Minibinder designs against Pseudomonas CdiIo1

The target is CdiIo1 from Pseudomonas.

Target sequence: MNSSCQHVLCGLVDFSKKLPDNVVKVKKGMTFFVERSALYSLSILKLLFFVSVNSSAKKIFFCFLVAQKNKFEISSVYEVDLLEINFTEIENRLCALYEKHVLVGEVGRIVAFSDMVSWVLYEEVLEELGVLVMLDETKSVYSNFDFGEFVSREFMMEQADLGLYRKEYVDKLISNY

Starting binder sequence: ETKQELKDLLLDFFGPDAEVYVAENDEGEAAYYVMKKGDIYRLIVPADIDVEDVDLSKIVLIDENR

Predicted starting complex, target first:
């Protein structure tokens, strides 16, 4: 399992880079931004599960990666079987993993994807920011969901203009994603 | 085929405003998820079942719209 996830992760993410640079290697489709963590949003988790089911995925992987700059190491992987979805159990398990590994500073990046790789979620813990890249084939499902929990480009630009976000960081992020 | 027939059965049972999604394992066992008005239901279907043998009383509400 970890060696399988390692192969997929290296194909999806350039671990020599960090946001706002082009860290996610796949950019065909829509990019959404998440403040804090998507793991705290049941609506986002439901979206990811049904997009995955619709693309004939069988599993979703949540990979918690050790806080290191120049290489990656998997700390733990949580695997969800899409035949056995229990949103309360999944939410509880993700919270427990976050408390166990992320809040103590062991994890610096979180990467999630389905086994069909129809979307990629990449999060940087210290920046409290993530990008969700959804491929065009998922459009029919995500157009039915409420995107109010994602952070809009317009909102980030407004906050940067007010001096509440780092202007150069936001400009580069929007340019790259 | 059988998946489309079962999707149609579930749409007839829940109404045309429902959305049906299917997850299937390599052995042919499937979970049919139905989303209607924010509620999510699940029906587990054994491999190679005939549509006429599907027991709709096994449908379970797995998430309630709040």
């Amino acid at each position: 399992m970890n060696s399988s996830c390692q192969h997929v992760l290296c194909g999806l993410v350039d671990f020599s880079k960090k946001l706002p640079d082009n860290v996610v290697k796949v950019k065909k489709g829509m990019t959404f931004f998440v403040e804090r963590s998507a793991l705290y949003s049941l609506s986002i988790l439901k979206l990811l599960f049904f997009v995955s089911v619709n693309s004939s995925a069988k599993k979703i992987f949540f990979c918690f990666l050790v806080a290191q700059k120049n290489k990656f190491e998997i700390s733990s992987v949580y695997e969800v079987d899409l035949l056995e979805i229990n949103f309360t159990e999944i939410e509880n398990r993700l919270c427990a993993l976050y408390e166990k590994h992320v809040l103590v500073g062991e994890v610096g990046r979180i990467v999630a994807f389905s086994d069909m790789v129809s979307w990629v979620l990449y999060e940087e813990v210290l920046e409290e920011l993530g990008v969700l890249v959804m491929l065009d084939e998922t459009k029919s499902v995500y157009s039915n969901f409420d995107f109010g929990e994602f952070v809009s480009r317009e909102f980030m630009m407004e906050q940067a203009d007010l001096g509440l976000y780092r202007k150069e960081y936001v400009d580069k992020l929007i340019s790259n994603y | 085929e059988t998946k489309q027939e079962l999707k149609d059965l579930l749409l007839d049972f829940f109404g045309p405003d429902a959305e049906v999604y299917v997850a299937e394992n390599d052995e042919g066992e499937a979970a049919y998820y139905v989303m209607k008005k924010g509620d999510i239901y699940r029906l587990i279907v054994p491999a190679d079942i005939d549509v006429e043998d599907v027991d709709l009383s096994k449908i379970v509400l797995i998430d309630e719209n709040r």

All structures and outcomes here come from computation, not from binding measurements.

Design 1. Carrying E24W, the binder is predicted to bind about as well as the baseline, meaning the best design so far, here the starting sequence. Binder E24, in the first strand, only grazes target K58 and L83. The tryptophan rests against target S56, and binder M35 picks up target F145, but these contacts bring no clear benefit. The baseline stays.

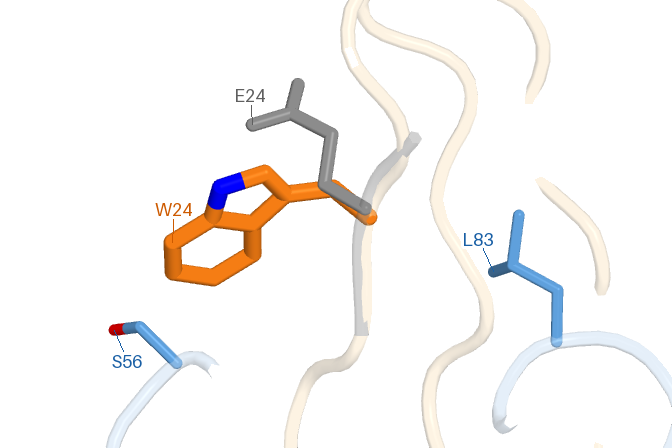
E24W near target S56 and L83, with the old side chain in gray, the new one in orange and target residues in blue. These views use one predicted model apiece and draw its polar contacts as dashes; the text follows the consensus of the predictions, so the two can differ.

Design 2. Put simply, Y21D+V22I+E24L makes the binder stick less tightly in the prediction. Baseline Y21 lies against target F50, V53 and N54, while binder V22 and E24 make only glancing contacts. The variant has no reliable placement on the target. Putting a charge in place of a ring on a largely hydrophobic patch is a plausible cause, though it is not tested alone.

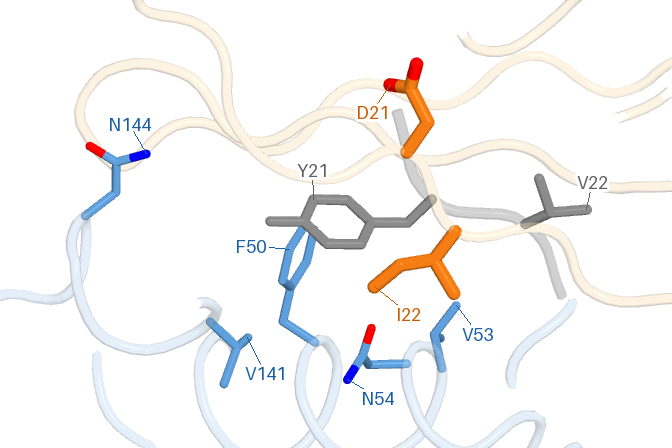
Y21D and V22I with target F50, V53, N54, V141 and N144.

Design 3. For Y21M+A23E, the direction of predicted binding is downward. Binder A23 sits against target V53 and L82, next to the patch that Y21 covers. No trustworthy complex emerges for the variant. Methionine lacks the flat face of tyrosine, and glutamate brings bulk and charge to a nonpolar spot; either could be responsible.

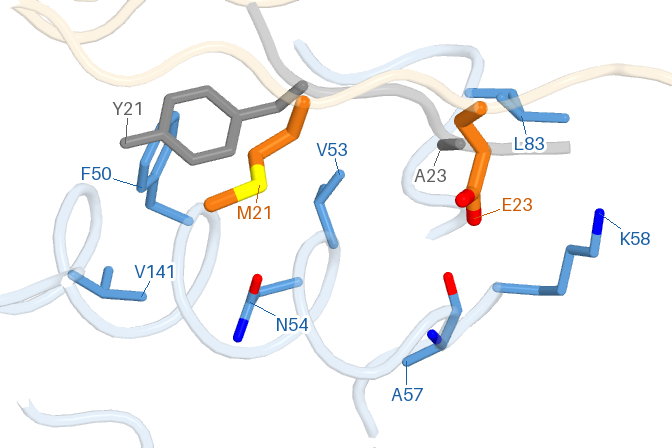
Y21M and A23E with target F50, V53, N54, A57, K58, L83 and V141.

Design 4. When it comes to V22K+N25Q, modelled binding gets worse. In the baseline, V22 brushes target V53 and N25 leans on target L83. The variant's position is uncertain, so its contacts cannot be read. Lysine may support the strand less well than valine, or the longer glutamine may fit poorly against L83.

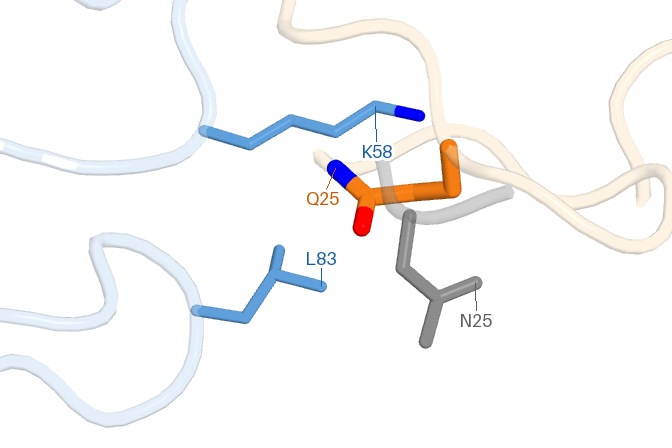
N25Q with target K58 and L83.

Design 5. The predicted effect of A31L on binding is negative. Binder A31, in the second strand, sets its methyl group against target L83. With leucine there, the binder no longer docks convincingly. Both side chains are hydrophobic, so this lone substitution suggests that space is the constraint.

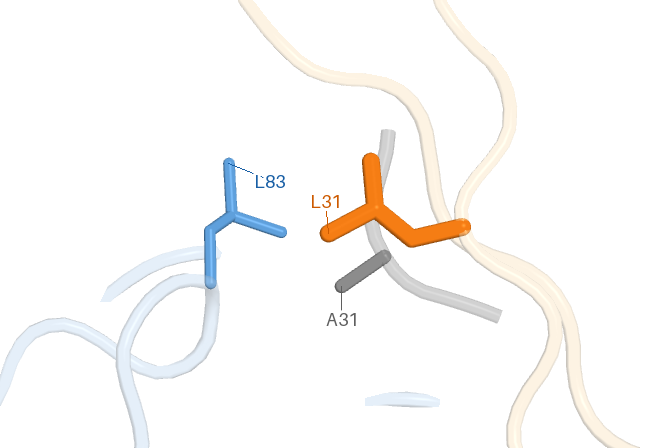
A31L beside target L83.

Design 6. Carrying A23I+N25Y, the binder is expected to be weaker than the baseline. Both substitutions enlarge residues that already touch the target, A23 at V53 and L82, and N25 at L83. The model finds no dependable arrangement for the variant. Crowding around the target's L82–L83 loop is a reasonable inference, but the two effects cannot be separated.

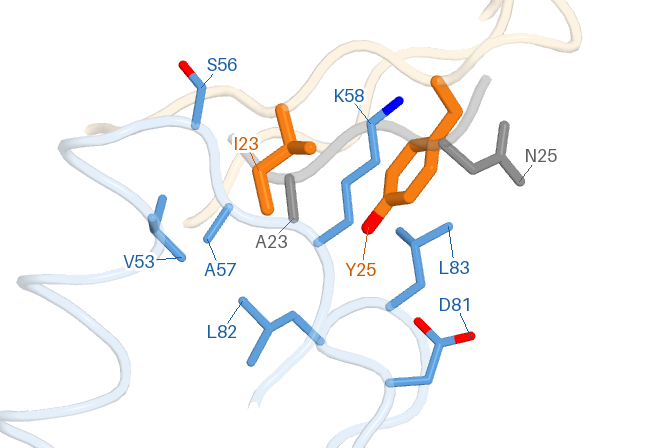
A23I and N25Y with target V53, S56, A57, K58, D81, L82 and L83.

Design 7. Y21F leaves the binder sticking about as before in the prediction. The phenylalanine keeps target F50 and trades V53 and N54 for V141, while binder M35 meets target F145. The hydroxyl appears dispensable in this background, with the ring providing the useful surface. The starting sequence remains the baseline.

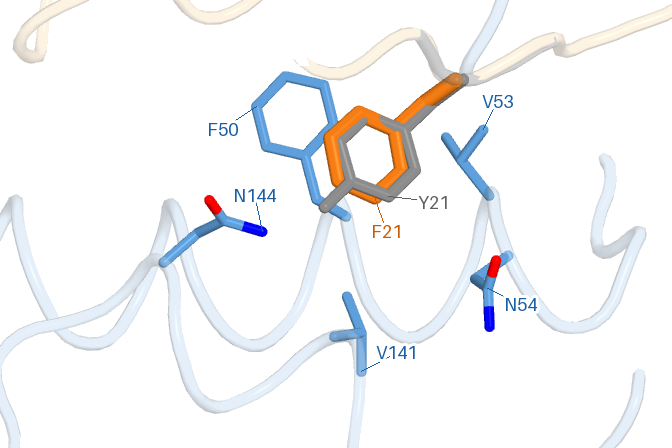
Y21F with target F50, V53, N54, V141 and N144.

Design 8. For Y33V, computed binding moves downward. Binder Y33, in the second strand, hydrogen bonds to the backbone of target L82 and L83 and lies against I85. The valine variant cannot be placed with confidence. Valine is much shorter and has no polar tip, so it probably gives up both the packing and the hold on this loop.

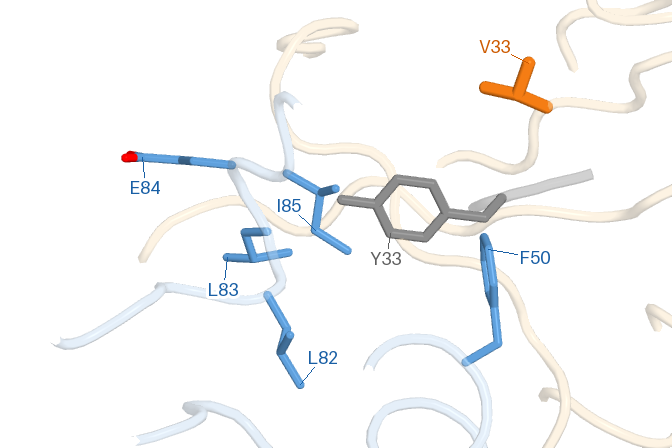
Y33V, with the variant laid onto the baseline's pose, near target F50, L82, L83, E84 and I85.

Design 9. With E19D+Y33W, predicted binding gets worse. Baseline E19 hydrogen bonds to target N144, and Y33 holds the backbone at target L82 and L83. The variant's binding mode is unresolved. Aspartate may fall short of N144, and tryptophan, although aromatic, cannot put a hydrogen-bonding group where tyrosine does. Neither explanation is isolated here.

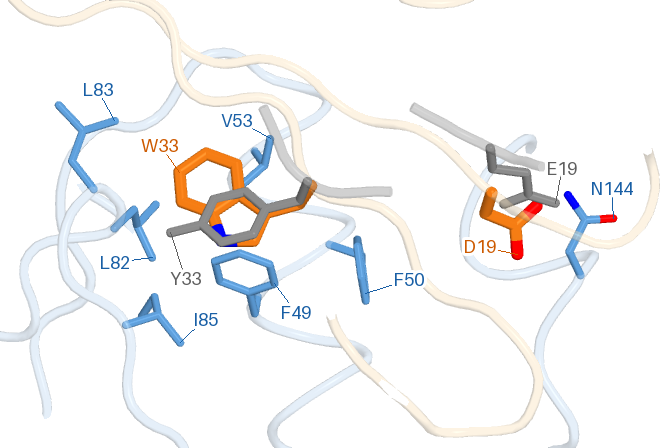
Y33W and E19D with target F49, F50, V53, L82, L83, I85 and N144.

Design 10. The modelled effect of A23F+D26Q is negative. A ring replaces the alanine against target V53 and L82, and a neutral amide replaces the loop aspartate that forms a salt bridge with target K58. No credible docking results. Every enlargement of A23 has accompanied a decline, though always with a second substitution, and the lost charge could matter too.

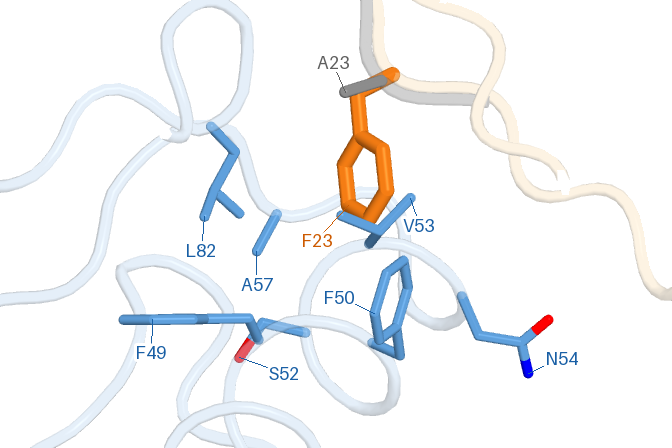
A23F, with the variant laid onto the baseline's pose, near target F49, F50, S52, V53, N54, A57 and L82.

Design 11. Carrying E1S+I44R, the binder is predicted to be much stronger than the baseline. Binder position 1 has no lasting target contact in either form. In the third strand, I44 only skims target L83, whereas R44 lies along it and forms a salt bridge with target E84. Arginine suits these neighbors, with an aliphatic stem for the leucine and a positive tip for the glutamate, and is the likelier contributor. Binder Y33 also gains a hydrogen bond to the target's I85 backbone, E19 packs against target N144, and M35 against target F145. This becomes the baseline.

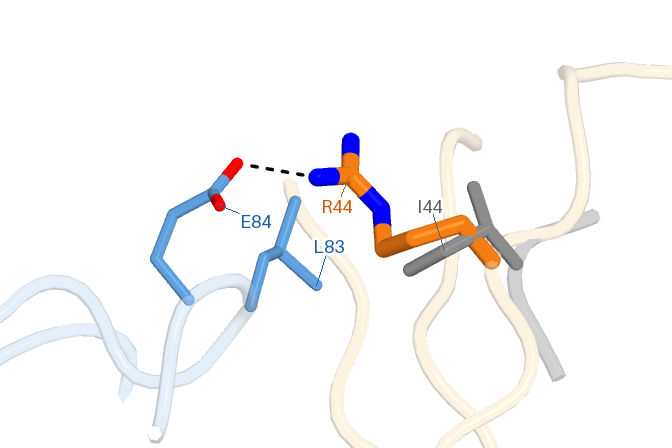
I44R with target L83 and E84.

Design 12. D26E makes the binder stick less tightly in the model. The salt bridge from binder D26 to target K58 gives way to a marginal contact. The charge is unchanged, so the extra methylene probably leaves the carboxylate poorly positioned.

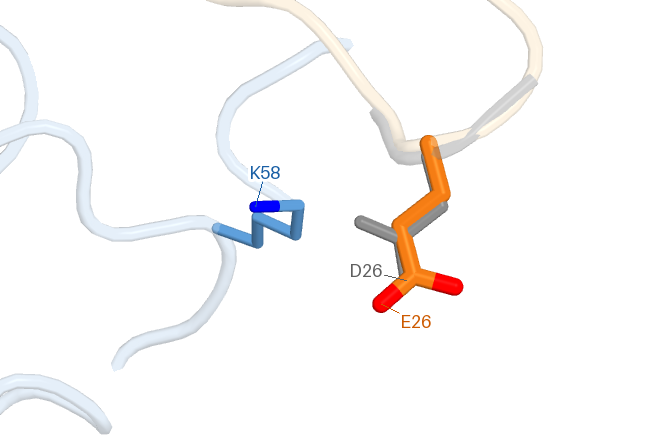
D26E beside target K58.

Design 13. For Y21I+E29F+R42L, predicted binding goes sharply downward. Baseline Y21 now packs against target F50 and hydrogen bonds to N144; isoleucine touches F50, V53 and N54 but lacks that bond. Binder R42 bonds to the target's I85 backbone and E29 grazes target L83, while neither replacement keeps a stable contact. The binder shifts: A23 leaves target V53 and L82, and E19 moves its packing from target N144 to F50. New contacts from binder D17's backbone to target N144 and from Y33 to target F49 do not compensate. Lost hydrogen bonds may explain the shift.

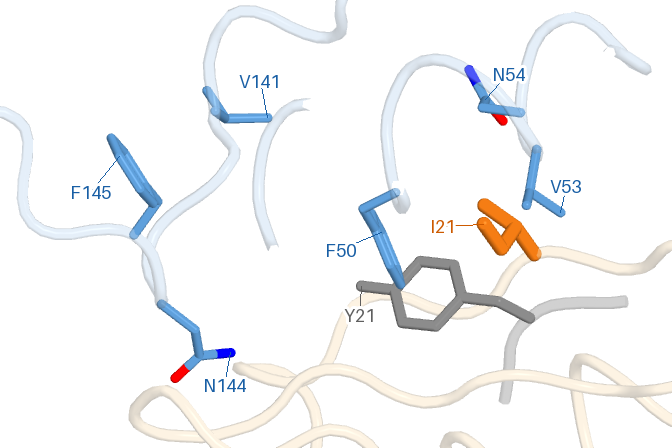
Y21I with target F50, V53, N54, V141, N144 and F145.

Design 14. When it comes to E19R+M35W+D63E, computed binding gets much worse. R19 loses the glutamate's hydrogen bond and packing with target N144. W35 keeps the methionine's partners, target F50 and F145, and adds K46. E63 retains the salt bridge to target K46 and packs against it and F87, while binder Y21 regains target V53 and N54. The added contacts do not rescue the design. Charge reversal at 19 and bulk at 35 are the likelier liabilities.

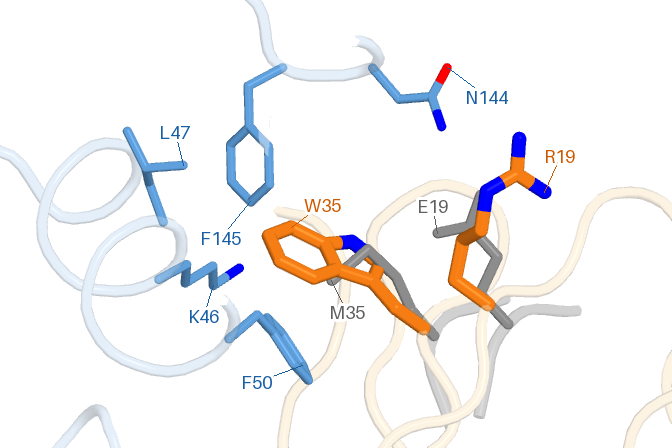
M35W and E19R with target K46, L47, F50, N144 and F145.

Design 15. The predicted effect of M35Y+I40Y is strongly negative. Baseline M35 contacts target F50 and F145, and I40 fits against target K46, F50 and F87. The variant fails to settle into a well-defined complex. Rigid rings may overfill the space around F50, consistent with the preceding design, although neither position is tested alone.

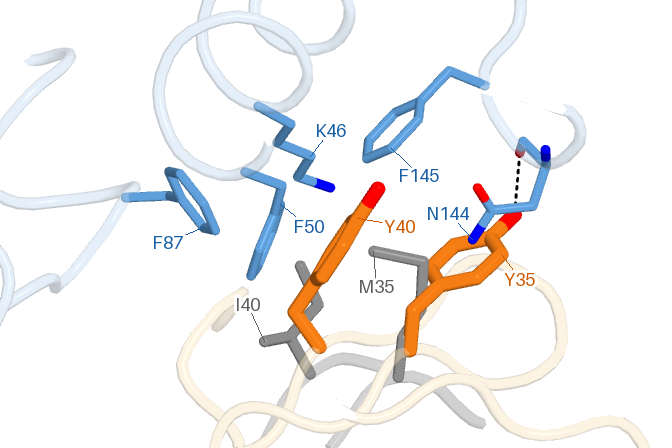
I40Y and M35Y with target K46, F50, F87, N144 and F145.

Design 16. Carrying K7I+R42K+D63E, the binder is predicted to be stronger than the baseline. Binder position 7, in the first helix, stays clear of the target. K42 exchanges the arginine's hydrogen bond to the target's I85 backbone for one to L83, and joins R44 in pairing with target E84. E63 gives up the salt bridge to target K46, only brushing it and target L42, F87 and T88, and binder M35 loses target F145. The new charge pair at E84 may outweigh these losses, but the credit is shared. All three substitutions enter the baseline.

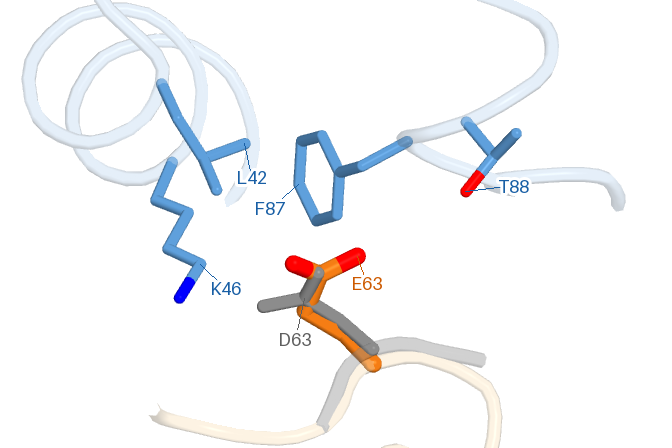
D63E with target L42, K46, F87 and T88.

Design 17. Put simply, E64R makes the binder stick more tightly in the prediction. Neither side chain at this loop position keeps a contact with the target, so direct contacts do not explain the gain. A longer-range effect of the charge reversal is possible. The substitution is kept.

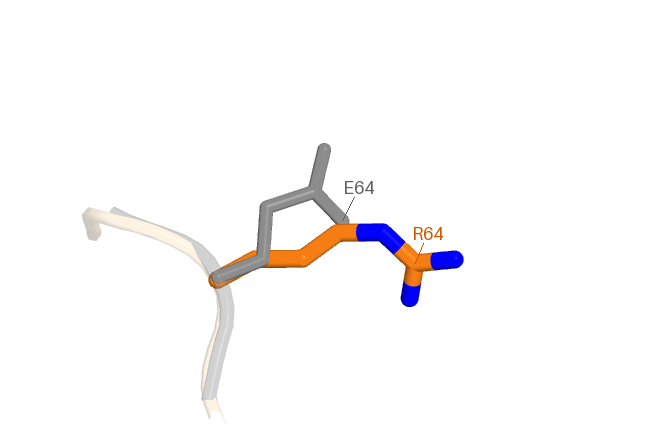
E64R, with no target residue close enough to be drawn.

Design 17 is the best overall. It carries E1S+K7I+R42K+I44R+D63E+E64R, has a confidently modelled interface, and is predicted to bind far better than the start.

Final binder sequence: STKQELIDLLLDFFGPDAEVYVAENDEGEAAYYVMKKGDIYKLRVPADIDVEDVDLSKIVLIERNR

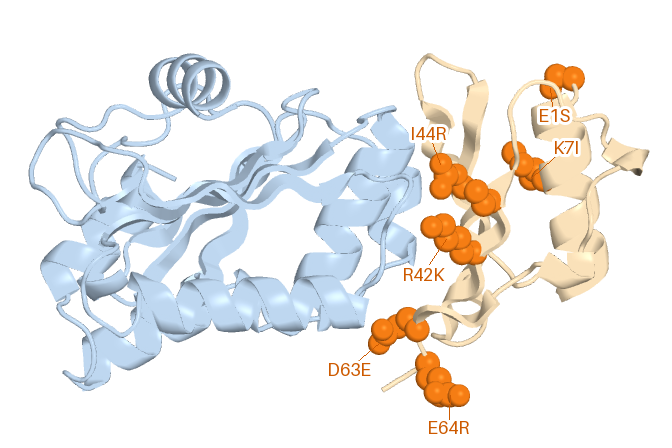
The final complex, with the target in pale blue, the binder in pale orange and side chains that differ from the start as orange spheres.

The predictions favor a binder that holds the target's L82–I85 loop while covering the helical surface at F50 and V53. The loop is best served by tyrosine at binder position 33, bonding to its backbone, and by K42 and R44, whose positive tips meet target E84. Alanines at binder 23 and 31 and asparagine at 25 fit against target V53, L82 and L83. Around target F50, the preferred arrangement is an aromatic ring at binder 21 with aliphatic M35 and I40 nearby. At the edges, binder E19 meets target N144, D26 pairs with target K58, and in the final model R66 rests on target L42 and pairs with E91. Arginine is also favored at binder 64, without a direct contact.

The clearest substitutions to avoid, each predicted to weaken binding alone, are A31L, Y33V and D26E. Combined substitutions also argue, less directly, against enlarging binder 23, putting rings at 35 and 40, or removing the ring at 21, the glutamate at 19 or the positive charge at 42.